The binder covered a surface of the target where hydrophobic and aromatic side chains from helices and strands lay among acidic residues and exposed loops. The target was the effector-binding domain of a putative transcriptional regulator from Filomicrobium, and the binder was a helical miniprotein of 78 residues. All structures and shifts in binding came from computation, and none was checked by experiment.

Target sequence: MSYVIEVVTLEAQPALSVRFRARPEDLGRKFLELLPQVLDVTESQNGEMAGAPFARYLDVAGPELEVEVGLPLTTTLEGNGQVLSKPLPGGPAVMTWHIGHYEELGKAHAALAEWVSTNQREVAGGPWEIYFSDPSDDDDPKGWRTQVVLPLIPEIKAT

Starting binder sequence: SEEELREWLEEFKEKAESSPRASQRLIVYRFLRRPFAMILDEDDDASKRHGRDIIEAIFLLDRAQSDSRRRRRSDDRR

Folding the sequences together gives this model.
Amino acid sequence: MSYVIEVVTLEAQPALSVRFRARPEDLGRKFLELLPQVLDVTESQNGEMAGAPFARYLDVAGPELEVEVGLPLTTTLEGNGQVLSKPLPGGPAVMTWHIGHYEELGKAHAALAEWVSTNQREVAGGPWEIYFSDPSDDDDPKGWRTQVVLPLIPEIKAT
Amino acid sequence: SEEELREWLEEFKEKAESSPRASQRLIVYRFLRRPFAMILDEDDDASKRHGRDIIEAIFLLDRAQSDSRRRRRSDDRR
Repeated sequence: MSYVIEVVTLEAQPALSVRFRARPEDLGRKFLELLPQVLDVTESQNGEMAGAPFARYLDVAGPELEVEVGLPLTTTLEGNGQVLSKPLPGGPAVMTWHIGHYEELGKAHAALAEWVSTNQREVAGGPWEIYFSDPSDDDDPKGWRTQVVLPLIPEIKAT
Repeated sequence: SEEELREWLEEFKEKAESSPRASQRLIVYRFLRRPFAMILDEDDDASKRHGRDIIEAIFLLDRAQSDSRRRRRSDDRR
């Protein structure tokens, strides 16, 4: 399956998140444990989500991944000792959509990495995944929509 | 335990449906069903598969980023 890659310029996205380390097989349990805490902190300040939940992968070199799981917000809110108030970065990025179960999500990341290499760009930081849902038809994994975003270092252009 | 997680998720759903902010709580609930369902899938170790897919994708990204940095450092040395 081929991925349609979009080059965009993002606005910085206010967000609350929790940073944690976990083995890959434990990510699901961590999402179940931590994302509700982010939601509680959001609602305690009368905050509003600006979109779907996200996970950002900051470090994958070792046996545990370093991850931030969070919620995008319409405005900046205060964190606490565990919940971080930190935007998803703005600036140039490439992104693509993955449709279906997470089993082949690695192919979406590979497509972005190949694009970056082919276009001789440099990655600015860790990628994030945004997990969209449809209230009317979200029980079938074949319909799951995941947006994958890879932030880029701005190009330095010679005239 | 699995039974405790199932009861927790159902309670989360019920509280979300009765909340004045039902809309955003239900968005979070719909996402959380996915990792929970993958943990419970007896024919597919969905939790392991989810994690493996993320690792494979991020390892590919990490290699591409490392290669790009090495190429740029080599270019910058004069």

The first design swapped I to M at position 27, in the binder's second helix, where isoleucine rested against target M49. The swap was predicted to strengthen binding, and this became the working design. Methionine kept the contact, while binder R34 gained hydrogen bonds to target T146 and the backbone of R145. A flexible, unbranched side chain may have let the helix settle more favorably.

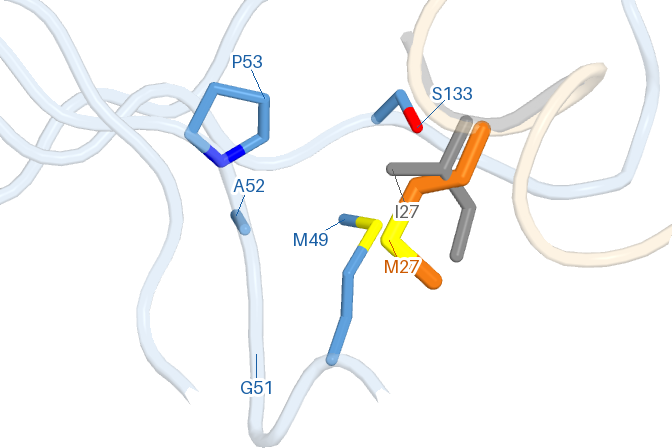
I to M at position 27 beside target M49, A52 and P53, with the old side chain gray, the new one orange and target residues blue. The close-ups each come from a single predicted structure, whose polar contacts are dashed; the text counts only contacts that most of the models share.

The next design combined R to V at position 25 with F to Y at position 31, both in that helix. The arginine formed salt bridges with target D40 and E43, and the phenylalanine nestled among target F31, L35, P53 and Y131. Predicted affinity decreased sharply, and no reliable bound arrangement emerged. Losing the charge pairing or burying a hydroxyl could each have been responsible.

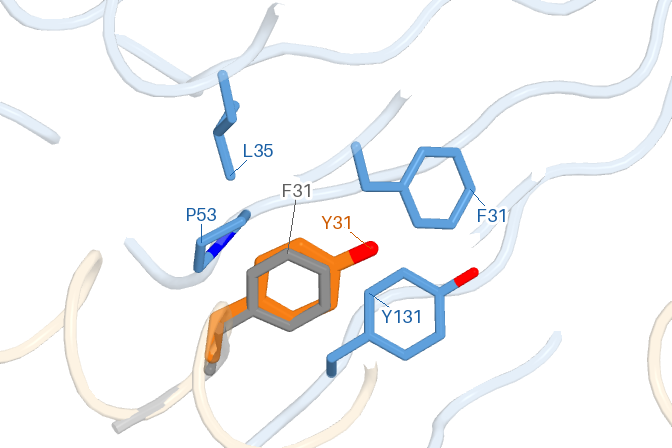
F to Y at position 31, with target F31, L35, P53 and Y131.

R to Q at position 21 altered a binder loop residue lying against target E43 and N46. This design came out behind in the prediction. Glutamine reached only E43, and its shorter, neutral side chain probably suited this acidic edge less well.

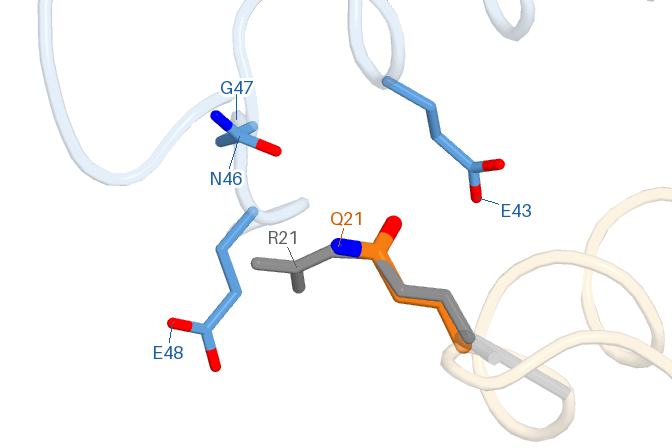
R to Q at position 21, near target E43 and N46.

R to K at position 34 changed a second-helix residue that leaned on target Y131 and W144 and hydrogen-bonded to T146 and the backbones of F132 and R145. Predicted binding was reduced. Lysine touched target Y102 and W144, but of the hydrogen bonds it kept only that to F132. Charge alone apparently could not replace arginine's broad guanidinium group, which donates hydrogen bonds in several directions.

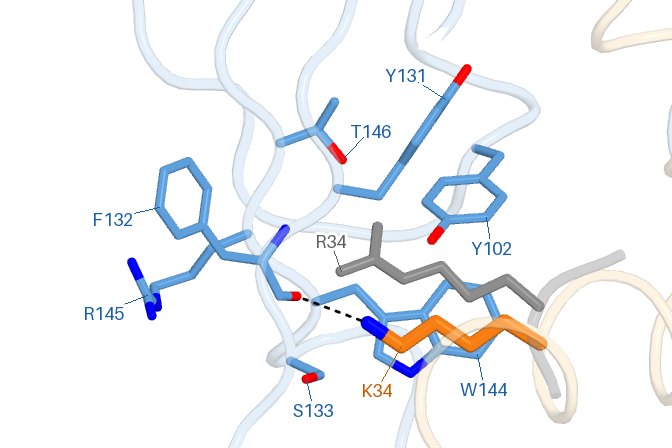
R to K at position 34, among target Y102, F132, W144, R145 and T146.

Another design paired R to Y at position 25 with R to T at position 49, in the third helix. The former arginine bridged to target D40 and E43, the latter to E103. The pair underperformed in silico, and the binder's placement was uncertain. Removing positive charges opposite acidic residues was a plausible cause, though the swaps could not be judged separately.

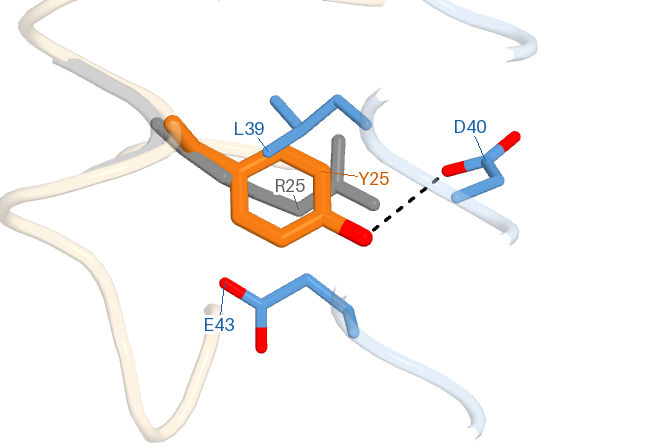
R to Y at position 25, facing target L39, D40 and E43.

F to R at position 59, in the third helix, came with Q to S at position 65, in the following loop. The phenylalanine had no consistent partner, and the glutamine only grazed target V123. Predicted affinity increased, and both swaps joined the working design. The new arginine brushed target V60 and G62, and the serine brushed E122 and V123, too lightly to explain the result. Indirect effects may have helped, since binder I54 gained contact with target H109 and binder R69 paired with target E122.

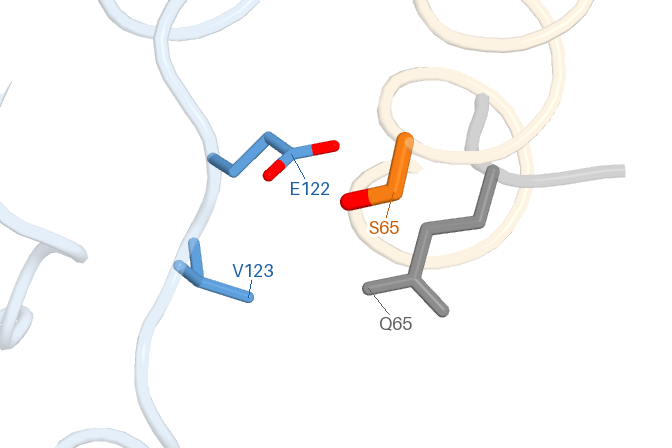
Q to S at position 65, beside target E122 and V123.

The following design carried Q to L at position 24 and A to G at position 57. The glutamine, in the second helix, hydrogen-bonded to target E43 and the backbone of M49, while the alanine, in the third, touched target H109. These swaps were predicted to weaken binding greatly, and the complex could not be modelled reliably. Leucine's side chain cannot form hydrogen bonds and glycine tends to loosen helices, so either might have contributed.

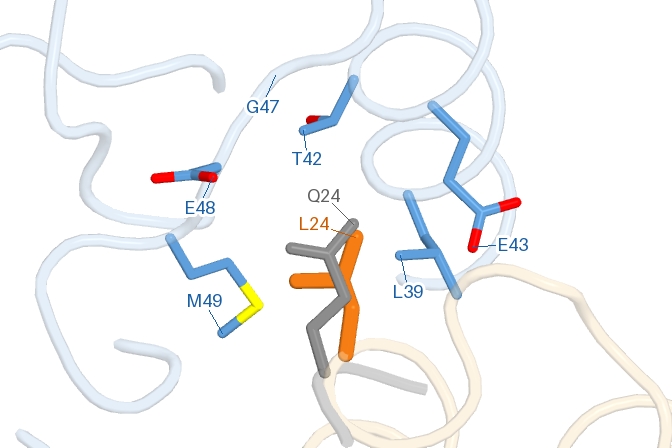
Q to L at position 24, with target E43, G47 and M49.

Q to R at position 24 then replaced the same partner of target E43 and M49 on its own. The design fell far behind in the prediction, again without a dependable binding position. Even with an acidic residue nearby, the site seemed to favor the size and hydrogen-bonding geometry of an amide over a long, charged side chain.

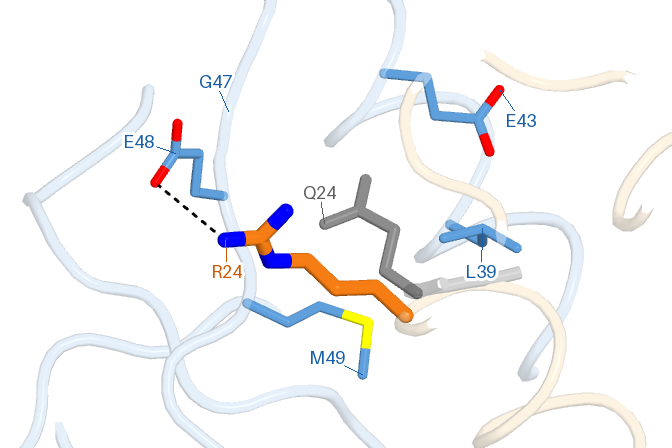
Q to R at position 24, near target E43, E48 and M49.

R to Q at position 34 returned to the arginine bonded to target F132, R145 and T146. Predicted binding was greatly reduced. Glutamine merely touched target W144, and binder R30 also lost its hydrogen bond to target S133. Shorter and uncharged, glutamine probably could not span the site, where even lysine had kept a hydrogen bond.

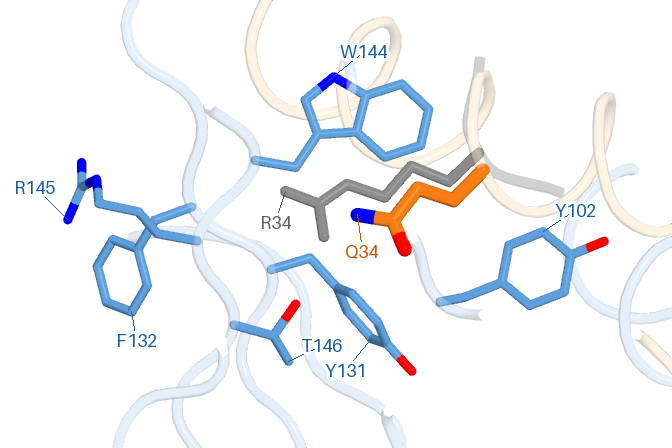
R to Q at position 34, among target Y131, F132, W144 and T146.

R to K at position 30, in the second helix, accompanied K to A at position 48, in the third. The arginine hydrogen-bonded to target S133 and lay against P135, while the lysine touched target E25. This design underperformed in silico. Alanine still reached E25, but the new lysine only skimmed S133. The lost hydrogen bond was a likely cost, although removing a charge near E25 may also have mattered.

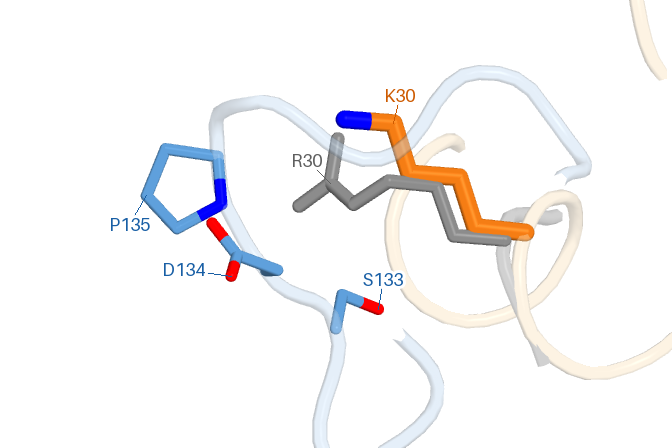
R to K at position 30, beside target S133, D134 and P135.

F to Y at position 12, in the first helix, was combined with A to S at position 46, in the third. The old residues rested on target P36 and E103, respectively. Predicted affinity decreased steeply. Tyrosine still met P36, serine lightly touched target H101 and E103, and binder P35 lost contact with target L32. Each swap added a hydroxyl without gaining a hydrogen bond to the target, but these modest contact changes did not explain so large a drop.

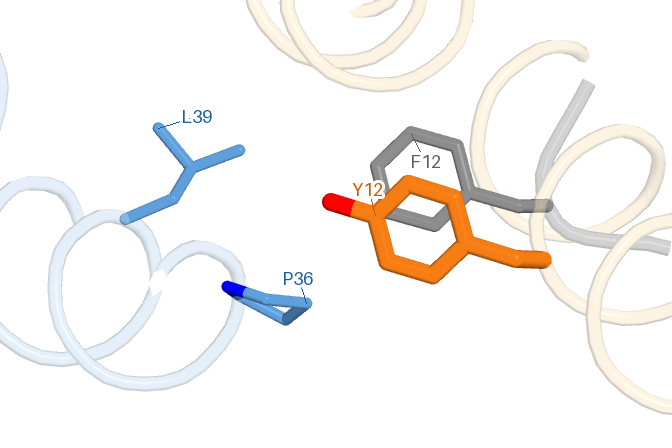
F to Y at position 12, with target P36 and L39.

The next design joined F to V at position 31 with H to K at position 50. The phenylalanine sat among target F31, L35, P53 and Y131, and the third-helix histidine touched target Y102 and L105 and hydrogen-bonded to E129. The design came out far behind in the prediction. Valine no longer reached L35, while lysine lay against Y102 and E103, losing L105 and E129. An underfilled hydrophobic pocket, the missing hydrogen bond, or both could account for this.

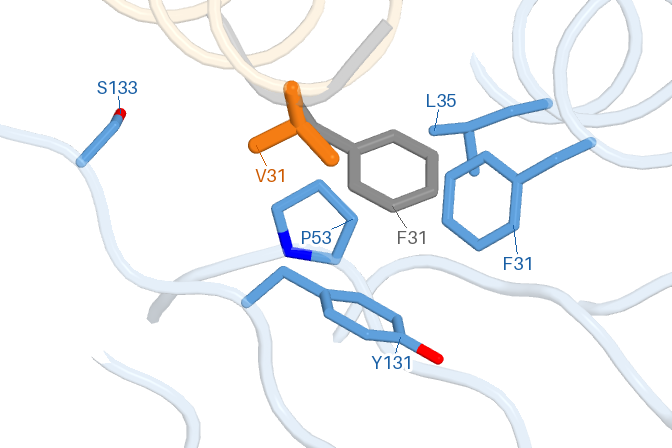
F to V at position 31, among target F31, L35, P53 and Y131.

L to R at position 5, in the first helix, came with D to K at position 41, in the second. The leucine made glancing contact with target L32, and the aspartate hydrogen-bonded to target Y102. Together the swaps were predicted to weaken binding substantially. Arginine pressed against L32, lysine found no lasting partner, and binder P35 and I39 lost contact with target G28. A charge beside a hydrophobic residue, or the loss of the hydrogen-bond acceptor, may have unseated this stretch of helix.

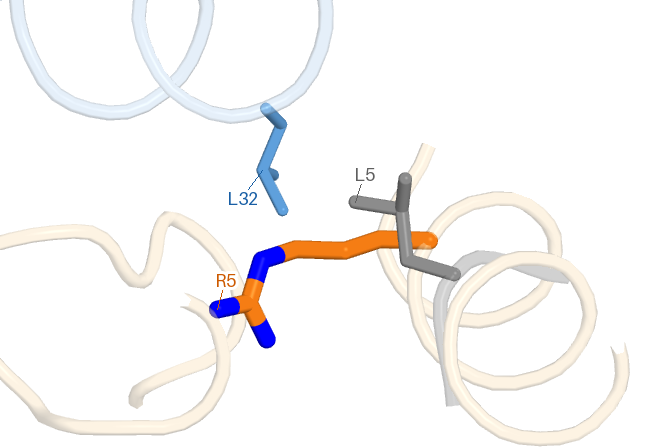
L to R at position 5, next to target L32.

R to M at position 30 changed only the residue that met target S133 and P135. Predicted binding was sharply reduced, and the binder had no well-defined placement. Methionine offers length without charge or a hydrogen-bond donor. Since the lysine design had suffered less, this acidic target loop seemed to favor a positive charge, preferably with arginine's hydrogen bonding.

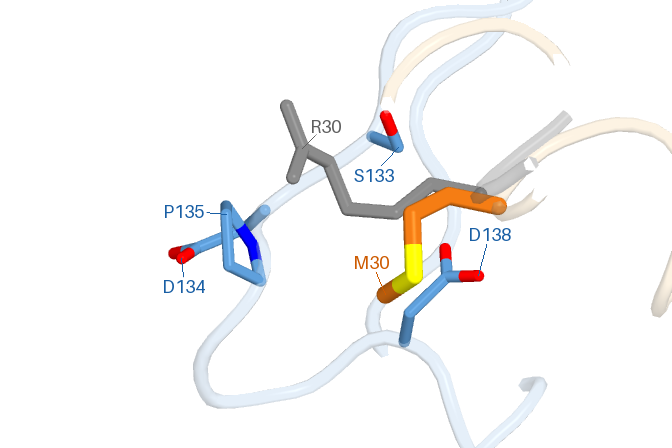
R to M at position 30, with target S133, D134, P135 and D138.

R to Y at position 34 was paired with R to H at position 49. The first arginine bonded to target F132, R145 and T146, and the second formed a salt bridge with target E103. The design underperformed by a wide margin in silico. Tyrosine lay among target Y102, Y131 and W144 without the hydrogen bonds, and histidine made no persistent contact. Aromatic packing apparently did not repay the combined polar losses.

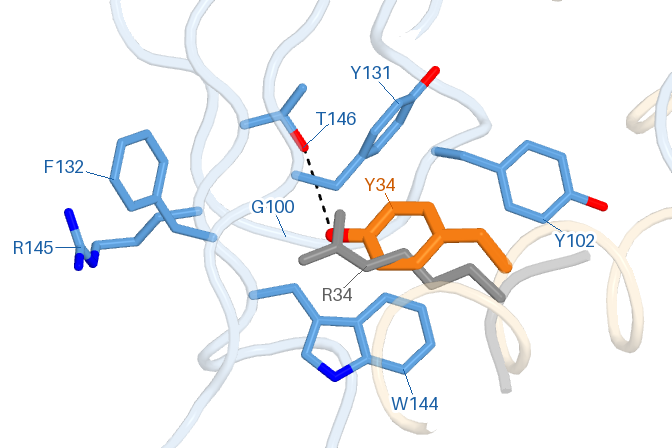
R to Y at position 34, among target Y102, Y131 and W144.

Another design combined F to L at position 36, in the second helix, with S to P at position 66, in the loop before the fourth. The phenylalanine just brushed target L32, and the serine had no regular partner. Predicted binding was improved, and both swaps were kept. Their own contacts were essentially unchanged, but binder R69 moved from target E122 to D59, and binder R71 bonded to target E122 and the backbone of V123. Proline may have stiffened the loop and repositioned the fourth helix, though its effect was not separated from leucine's.

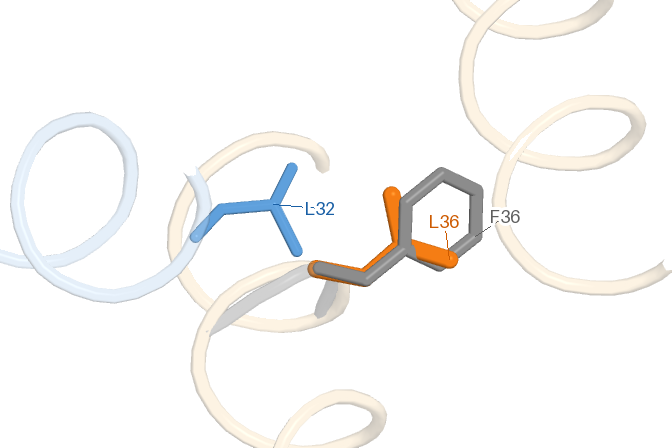
F to L at position 36, beside target L32.

This design was the best overall and came out far ahead of the starting binder in the prediction, with a confidently modelled interface. It carried M27, L36, R59, S65 and P66.

Final binder sequence: SEEELREWLEEFKEKAESSPRASQRLMVYRFLRRPLAMILDEDDDASKRHGRDIIEAIRLLDRASPDSRRRRRSDDRR

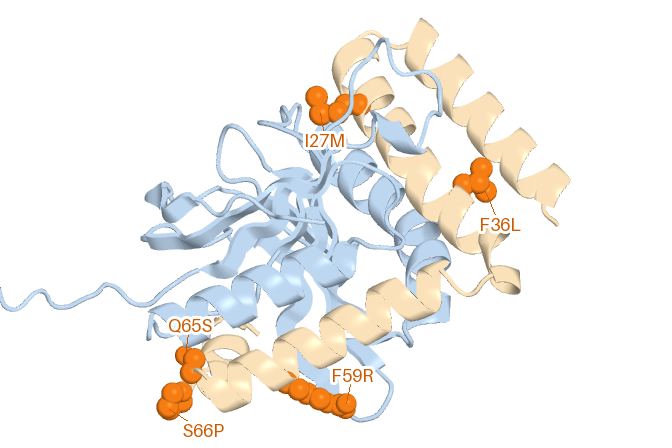
The final complex, with the target pale blue, the binder pale orange and the side chains that differ from the start as orange spheres.

The predictions favored a binder whose second helix laid hydrophobic side chains on target L32, L35, L39 and M49 and surrounded them with well-fitted polar groups. Single swaps gave the clearest support to methionine at binder position 27, glutamine at 24 for target E43 and the M49 backbone, and arginine at 21, 30 and 34, facing target E43, S133 and the site around T146, respectively. Paired swaps suggested, less firmly, keeping binder F31 in its hydrophobic pocket, R25 and R49 opposite target acids, and D41 and H50 as hydrogen-bond partners.

The predicted gains came from methionine at the hydrophobic patch and from pairs of swaps at lightly engaged positions, which coincided with new salt bridges from the fourth helix to target D59 and E122. The predictions argued against neutralizing the interface arginines, treating lysine as their equal, or replacing a fitted hydrogen-bonding group with a hydrophobic or differently shaped one.